User: How can a small helical binder cover a site where exposed aromatic and aliphatic side chains lie among both acids and bases? The target is a DUF2507 domain-containing protein from Bacillaceae.

Target sequence: MVSENNDAPSYASYILRHELLPLLLGEDEEMILYWAGKALARKHKDITEETLASWFQEAGWGTLELQQEKRKEKTYLLHPPAVDPARPFSLEAGFLAQTAEHDKEMLAEATYVIKKKKPVTVEIKVQWDRKDIVTRNEDEQA

Starting minibinder, 87 residues: SEIERLRARVREALATLRGVTVPGILPAALEIFRQRAEGLRMSRLDLRQAIAYMERFKRKLEENGQPPKYVRAAEEIISVLREALAQ

Predicted starting complex, target first:
């Protein structure tokens, strides 16, 4: 359980995300964190759209807001506790993609962009589509 | 089926790489990759990322003089992923 009074990351959280993970993961940090986010969400299958934002706060990932949902995609805004966007947000994106896979029962993927720096605002777009070859073969084996 | 054949190929190659370590590649990261790749439940984005990762992994194996069987296993995984992406 993480208790924070003002959304700023703890020093330990900052060291982990901005210094330790880059050292451990090297050139593949972005991609490994994305896959790890998906794996982490599989460990937390009980998290739903209704509890997602509170879980993000408890995990120290920041304030998450579902901005829009369309037929084949969702858009989230993430206000991370870090004041510096110089780290990947692929862990959060992978987590959201996998949560969508659980909800939609299809493959999903997510990408992100830094929308603003004051305050840091990350837009995460989650998309799902039955066009992926693996999904098509499993769903409509012909 | 085609997907089941691809799955069998990738699982065999991943088994050859089980427990392999090489400087610059975190063992836990390879395990996360393996868990993701075994079922080939990957979007086009996932497949491109997986191919790039395996190409980097193969390069690290070559740079560190690892046994040729590990390089061939990485090559087989890349081949399977490219076939899946091309479909």
């Amino acid at each position: 359980m993480v208790s924070e009074n003002n959304d700023a990351p703890s020093y330990a959280s900052y060291i982990l995300r901005h210094e330790l993970l880059p050292l451990l993961l090297g050139e593949d940090e972005e991609m490994i964190l994305y896959w790890a986010g998906k794996a982490l969400a599989r460990k937390h299958k009980d998290i739903t759209e209704e509890t997602l934002a509170s879980w993000f706060q408890e995990a120290g990932w920041g304030t998450l807001e579902l901005q829009q949902e369309k037929r084949k995609e969702k858009t989230y805004l993430l206000h991370p506790p870090a004041v510096d966007p110089a780290r990947p947000f692929s862990l959060e994106a992978g987590f959201l993609a996998q949560t969508a896979e659980h909800d939609k029962e299809m493959l999903a993927e997510a990408t992100y962009v830094i929308k603003k720096k004051k305050p840091v605002t990350v837009e995460i777009k989650v998309q799902w589509d039955r066009k992926d070859i693996v999904t098509r073969n499993e769903d409509e084996q012909a | 089926s085609e997907i089941e054949r691809l799955r069998a190929r990738v699982r065999e190659a991943l088994a050859t790489l089980r427990g392999v370590t090489v400087p610059g590649i975190l063992p836990a990261a390879l395990e996360i990759f393996r868990q993701r790749a075994e079922g080939l439940r990957m979007s086009r984005l996932d497949l491109r990322q997986a191919i790039a990762y395996m190409e980097r992994f193969k390069r690290k194996l070559e740079e560190n003089g690892q046994p040729p069987k590990y390089v061939r296993a990485a090559e087989e995984i890349i081949s399977v992923l490219r076939e899946a992406l091309a479909q």

Advisor: It has to shield the greasy surface while leaving charged groups with water or a partner. Initially, binder I32 and F33 in helix 2 and A50 in helix 3 gather around target W35. Binder D46 pairs with target K38, binder R56 pairs with target E27 and D28, and binder S43 hydrogen-bonds to target E109. Every structure and outcome here comes from computation, with nothing measured in an experiment.

User: What does F33L+D46Q do to the binder in the first trial?

Advisor: Predicted binding is greatly reduced. F33 originally rests against target W35 and D46 forms a salt bridge with target K38, but the variant cannot be placed reliably. Losing either the aromatic ring or the charge could be responsible. The starting design remains the current lead.

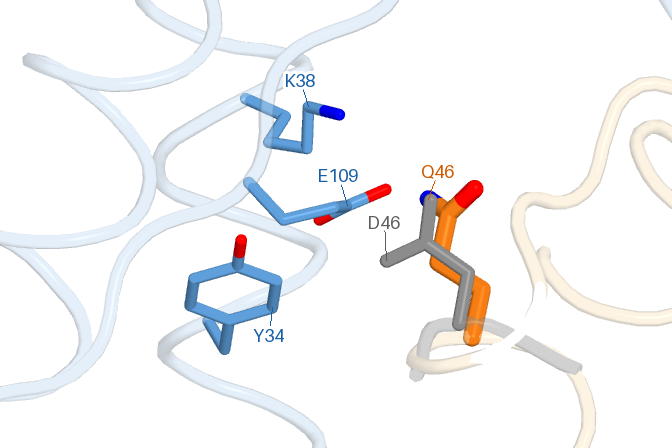
D46Q is shown near target Y34, K38 and E109, with the old side chain gray, the new one orange and target residues blue. In every panel, a dashed line is a polar contact in that particular model; the text follows the consensus of the predictions, so the two can differ.

User: What about I3R+F33I?

Advisor: Computed binding goes down. In helix 1, I3 lies against target V134 and N137, whereas R3 finds no lasting partner. I33 only grazes target M31, giving up the contact F33 makes with target W35. The binder shifts, bringing its L26 against target L25 and D28, which apparently does not compensate.

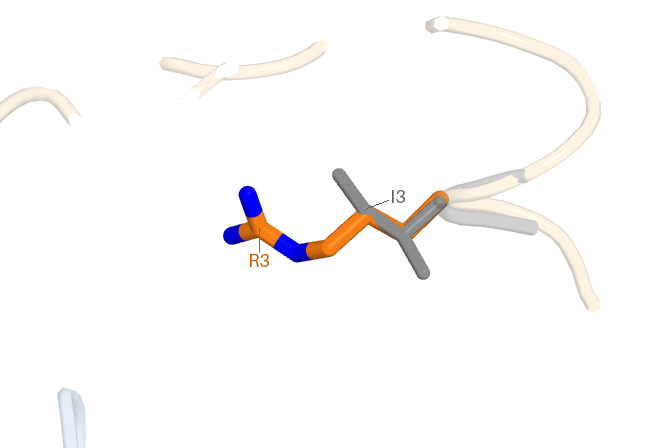
I3R is shown with the old binder laid onto the new pose and no target residue near enough to draw.

User: And R7Y+I25K?

Advisor: This is a large predicted loss. R7 in helix 1 only brushes target V134 and E138, as loop residue I25 does target D28, yet the variant has no dependable binding arrangement. Such faint contacts do not explain the result.

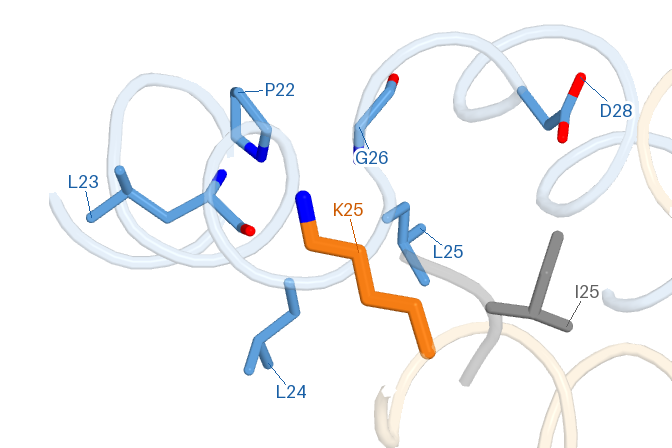
I25K is shown near target L24, L25 and D28, with the variant laid onto the earlier design's pose.

User: How does A50V+R59K fare?

Advisor: It is expected to be a much weaker binder. In helix 3, A50 sits against target W35 and R59 skims target E27; after mutation, the binder's placement is uncertain. Branched valine may crowd the tryptophan, though the pair does not isolate that effect.

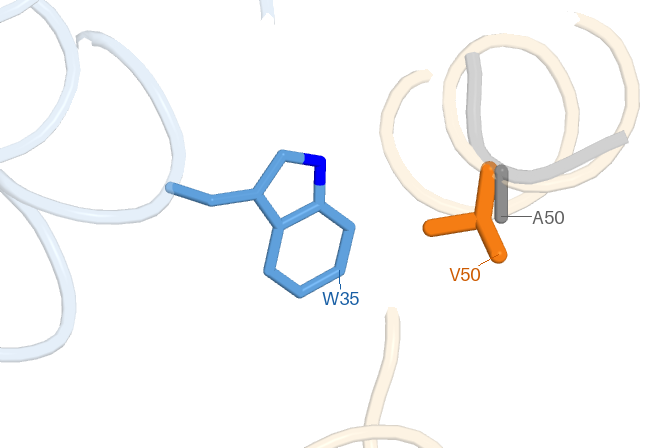
A50V is shown beside target W35.

User: What happens with I3E+S43T?

Advisor: Predicted binding is improved, and this becomes the current lead. In the loop before helix 3, T43 keeps serine's hydrogen bond and contact with target E109 while also reaching target L107 and A108. Threonine's extra methyl plausibly adds packing without sacrificing the hydroxyl. E3 gives up isoleucine's contacts with target V134 and N137, and its share in the gain is unknown.

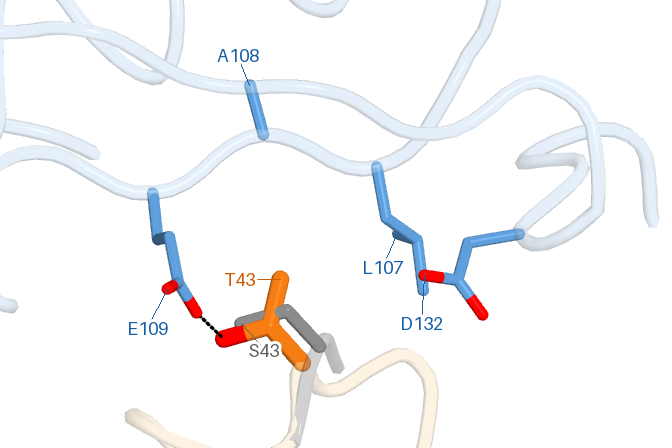
S43T is shown with target L107, A108 and E109.

User: On that background, what does L26S+R36M+D46E do?

Advisor: Predicted binding is essentially unchanged, so the current lead stays. Loop residue S26 settles against target L25, which leucine only brushes. In helix 2, M36 retains contact with target W35 and removes a positive charge near target K38 and R42. E46 keeps the salt bridge to target K38 and adds packing and a hydrogen bond with target Y34. These contacts look helpful, leaving the flat result unexplained.

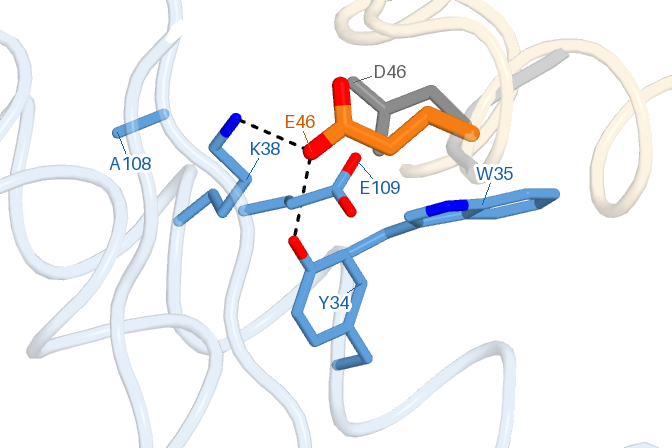
D46E is shown with target Y34, W35 and K38.

User: What comes of T43W+L45H?

Advisor: Computed binding falls sharply. W43 loses threonine's hydrogen bond to target E109 and leaves target L107 and A108 for W128 and D129. In helix 3, H45 keeps leucine's contact with target E109, adding a backbone hydrogen bond there and contact with target T111. The binder shifts, putting its D46 near the like charge of target E109. Tryptophan is probably too bulky for threonine's place.

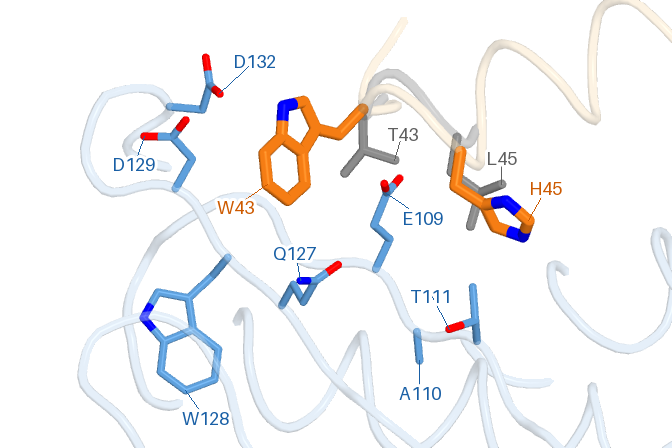
T43W+L45H is shown with target E109, T111, W128 and D129.

User: How about L26S+G39D+D46E?

Advisor: This is a predicted gain, and all three mutations are carried forward. Where L26 makes only glancing contact, S26 hydrogen-bonds to the backbone of target L24 and rests on target L25. E46, longer than aspartate, hydrogen-bonds to target Y34 while still pairing with target K38, despite nearby target E101. Loop position 39 has no stable partner before or after, so the contacts do not clearly explain why this combination outperforms L26S+R36M+D46E.

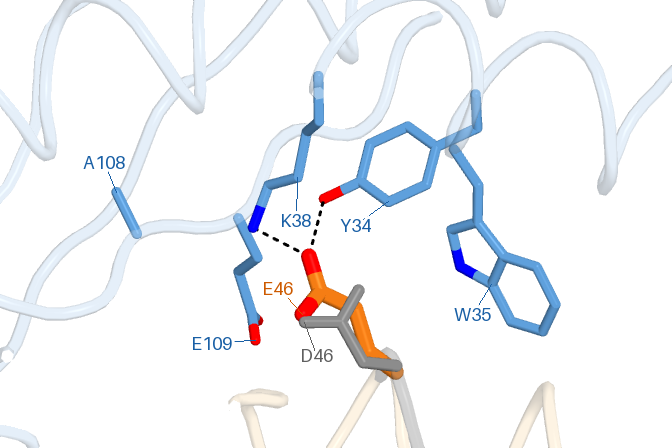
D46E is shown among target Y34, W35, K38 and E109.

User: What is the effect of R41Y+Q49F?

Advisor: It is predicted to impair binding. Loop residue Y41 leans on target L107, which arginine hardly reaches, and F49 in helix 3 extends glutamine's contact with target M31 to Y34 and W35. However, the binder moves, and its E46 switches its hydrogen bond from target Y34 to W35. The added rings may displace a better arrangement.

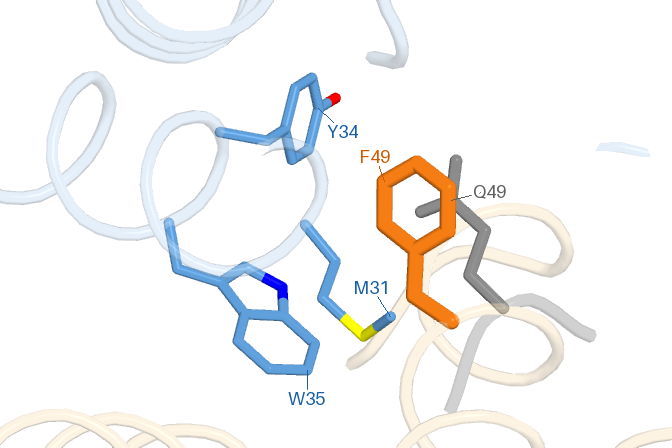
Q49F is shown with target M31, Y34 and W35.

User: And T43S+Y53F?

Advisor: Predicted binding is reduced. S43 keeps the hydrogen bond to target E109 but loses threonine's packing along target L107 to E109. In helix 3, F53 touches target D28 and M31 just as tyrosine does. Binder E46 also loses its hydrogen bond to target Y34. The missing methyl is a reasonable suspect, although tyrosine's hydroxyl could matter too.

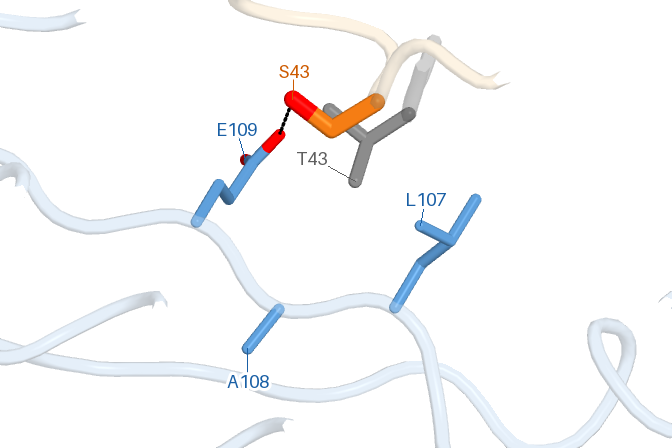
T43S is shown with target L107, A108 and E109.

User: What does F33M+E46Q give?

Advisor: A large predicted loss, with no trustworthy placement of the binder. The mutations remove the ring lying against target W35 and the charge paired with target K38. This echoes F33L+D46Q, suggesting that at least one of those features is important.

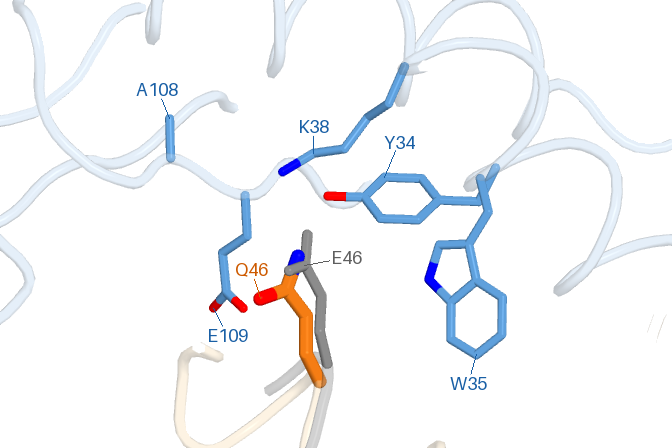
E46Q is shown near target Y34, W35 and K38.

User: How does M42W+E46W compare with the current lead?

Advisor: It is expected to bind far more weakly. Loop residue M42 lightly touches target L107, while W42 has no consistent partner. W46 meets target W35 but forfeits glutamate's bonds to target Y34 and K38, and the binder repositions. Extra nonpolar surface seems a poor substitute for those polar links.

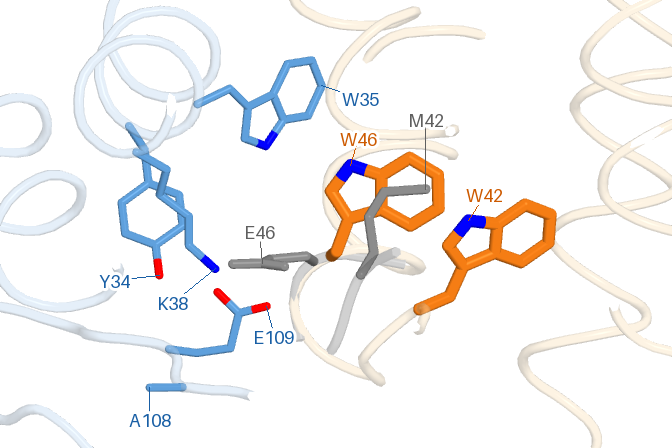
M42W+E46W is shown with target Y34, W35 and K38.

User: What about I32V+R44N+E46D?

Advisor: Computed binding goes down. Binder V32 keeps isoleucine's contacts with target I32 and W35 and adds target A36. N44, in helix 3, loses arginine's faint contact with target E109. D46 still pairs with target K38 but no longer reaches target Y34, suggesting that the acid's length matters.

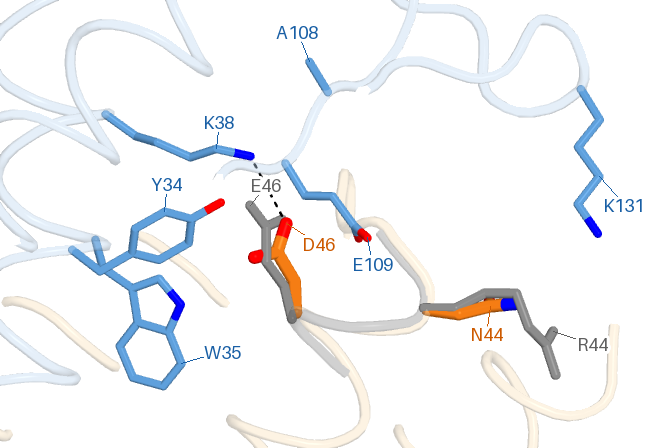
R44N+E46D is shown with target Y34, K38, E109 and K131.

User: What happens with L30F+R36M?

Advisor: The pair is predicted to improve binding and joins the current lead. Position 30 in helix 2 has no persistent target contact either way. R36 touches target W35 but lies near positive target K38 and R42; neutral M36 nestles against all of these and target A39. The binder shifts, its A29 meets target L25, and its D39 forms a salt bridge with target R42.

Relief of repulsion is plausible, but R36M also appears in the earlier trial with no net change. Any benefit may therefore depend on D39 or F30.

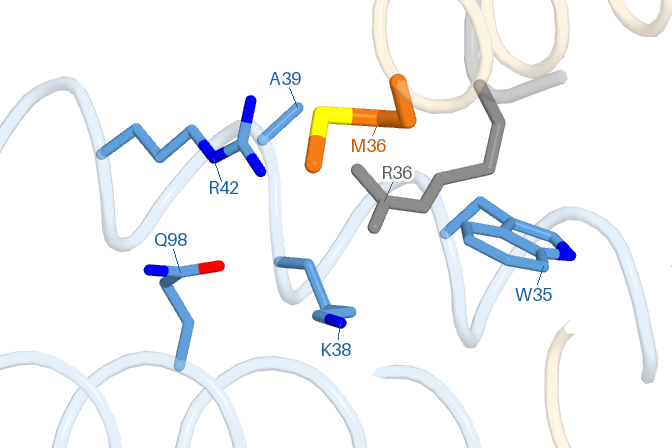
R36M is shown with target W35, K38, A39 and R42.

User: From there, what does M36F+R44I do?

Advisor: It is expected to be a weaker binder. F36 keeps methionine's contacts with target W35, K38 and R42 but misses target A39, and binder M42 comes away from target W35. Neither R44 nor I44 engages the target steadily. A rigid ring may follow this surface less well than a flexible chain.

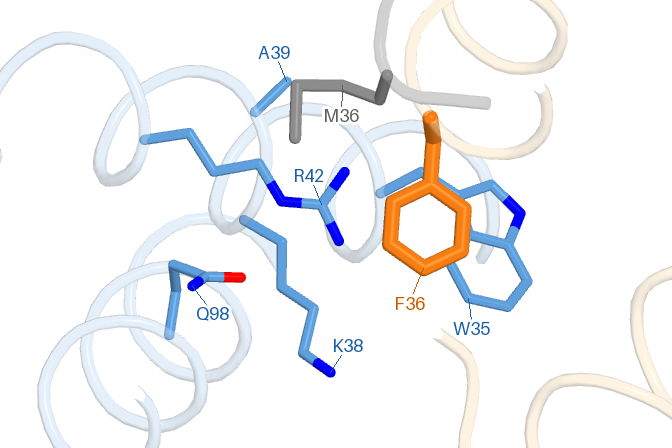
M36F is shown with target W35, K38, A39 and R42.

User: And E46M+Q49W?

Advisor: Predicted binding is greatly reduced. M46 lies against target Y34 and K38 without glutamate's hydrogen bond or salt bridge. W49 presses on target M31 and Y34, which glutamine only skims. The binder shifts, and its S26 and A29 leave target L25. Both the lost acid and the added bulk could contribute.

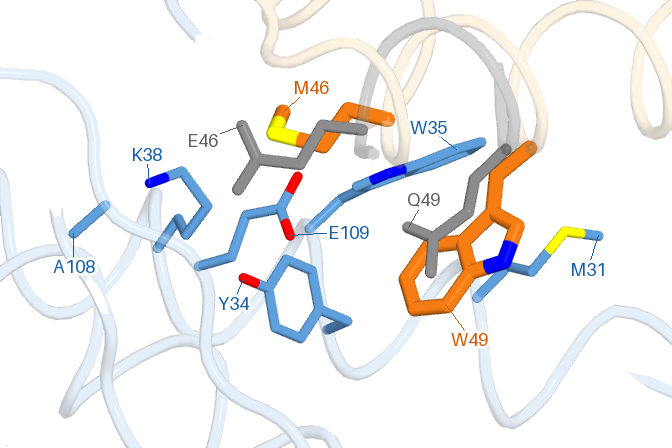
E46M+Q49W is shown with target M31, Y34 and K38.

User: How does R41F+T43L+Y53L turn out?

Advisor: Computed binding drops steeply. F41 trades arginine's salt bridge with target E101 for contact with target L107. L43 still covers target L107 to E109 and reaches target D129, but lacks threonine's hydrogen bond. L53 retains target M31 while losing tyrosine's contacts with target D28 and I32. Binder D39 also separates from target R42, so several losses may add up.

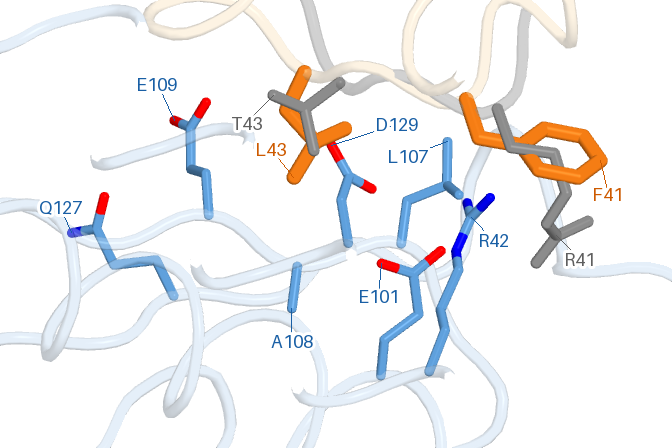
R41F+T43L is shown with target R42, E101, L107 and E109.

User: What about V10I+M36F+T43S?

Advisor: The result is a large predicted loss. Position 10 in helix 1 has no regular target partner before or after. F36 again misses target A39, and S43 holds target E109 but lets go of target L107 and A108. Both mutations appear in earlier predicted losses, which supports a packing explanation without clearing V10I.

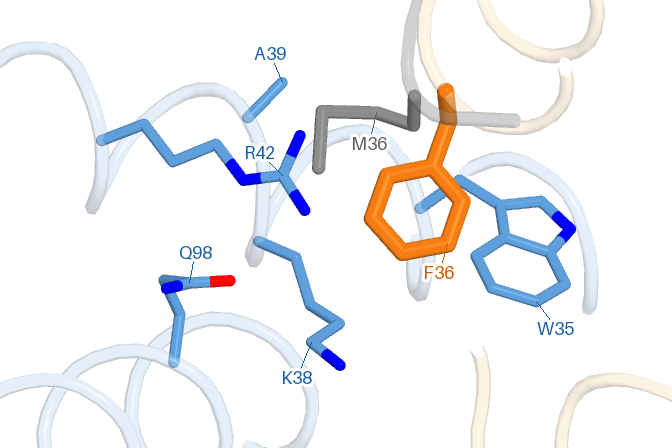
M36F is shown beside target W35, K38, A39 and R42.

User: Which design is best overall?

Advisor: It is the one carrying I3E+L26S+L30F+R36M+G39D+S43T+D46E. Its predicted binding is greatly improved over the start, and its interface is modelled with confidence.

Final sequence: SEEERLRARVREALATLRGVTVPGISPAAFEIFRQMAEDLRMTRLELRQAIAYMERFKRKLEENGQPPKYVRAAEEIISVLREALAQ

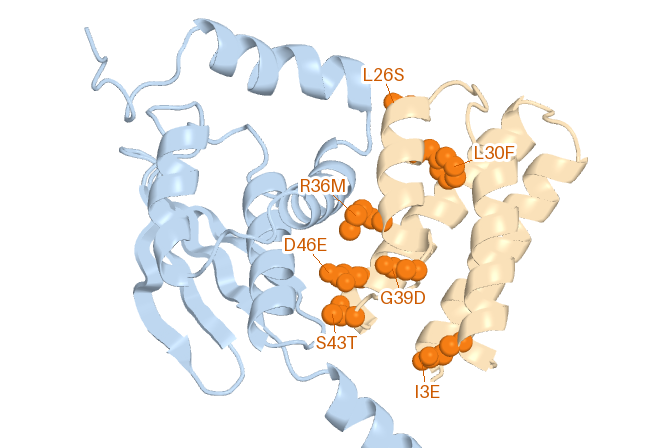
The final complex is shown with the target pale blue, the binder pale orange and side chains that differ from the start as orange spheres.

User: What does this target want from a binder?

Advisor: The predictions favor nonpolar cover around target W35, supplied by binder I32, aromatic F33, and flexible M36 and M42. Beside it, they favor side chains that both pack and hydrogen-bond: threonine at binder position 43 for target L107 to E109, and glutamate at binder position 46, long enough to join target Y34 and K38. Binder S26, A29 and Y53 extend the interface across target L24, L25, M31 and I32. Complementary charges complete it, with binder D39 facing target R42, binder R41 facing target E101, and binder R56 facing target E27 and D28.

On the binder, the predictions disfavor removing the acid at 46, replacing F33 or T43, enlarging A50, and putting aromatic rings at 36, 41 or 49. Because the mutations come in groups, each preference is an inference, but together they favor close fit and matched polar partners over added bulk.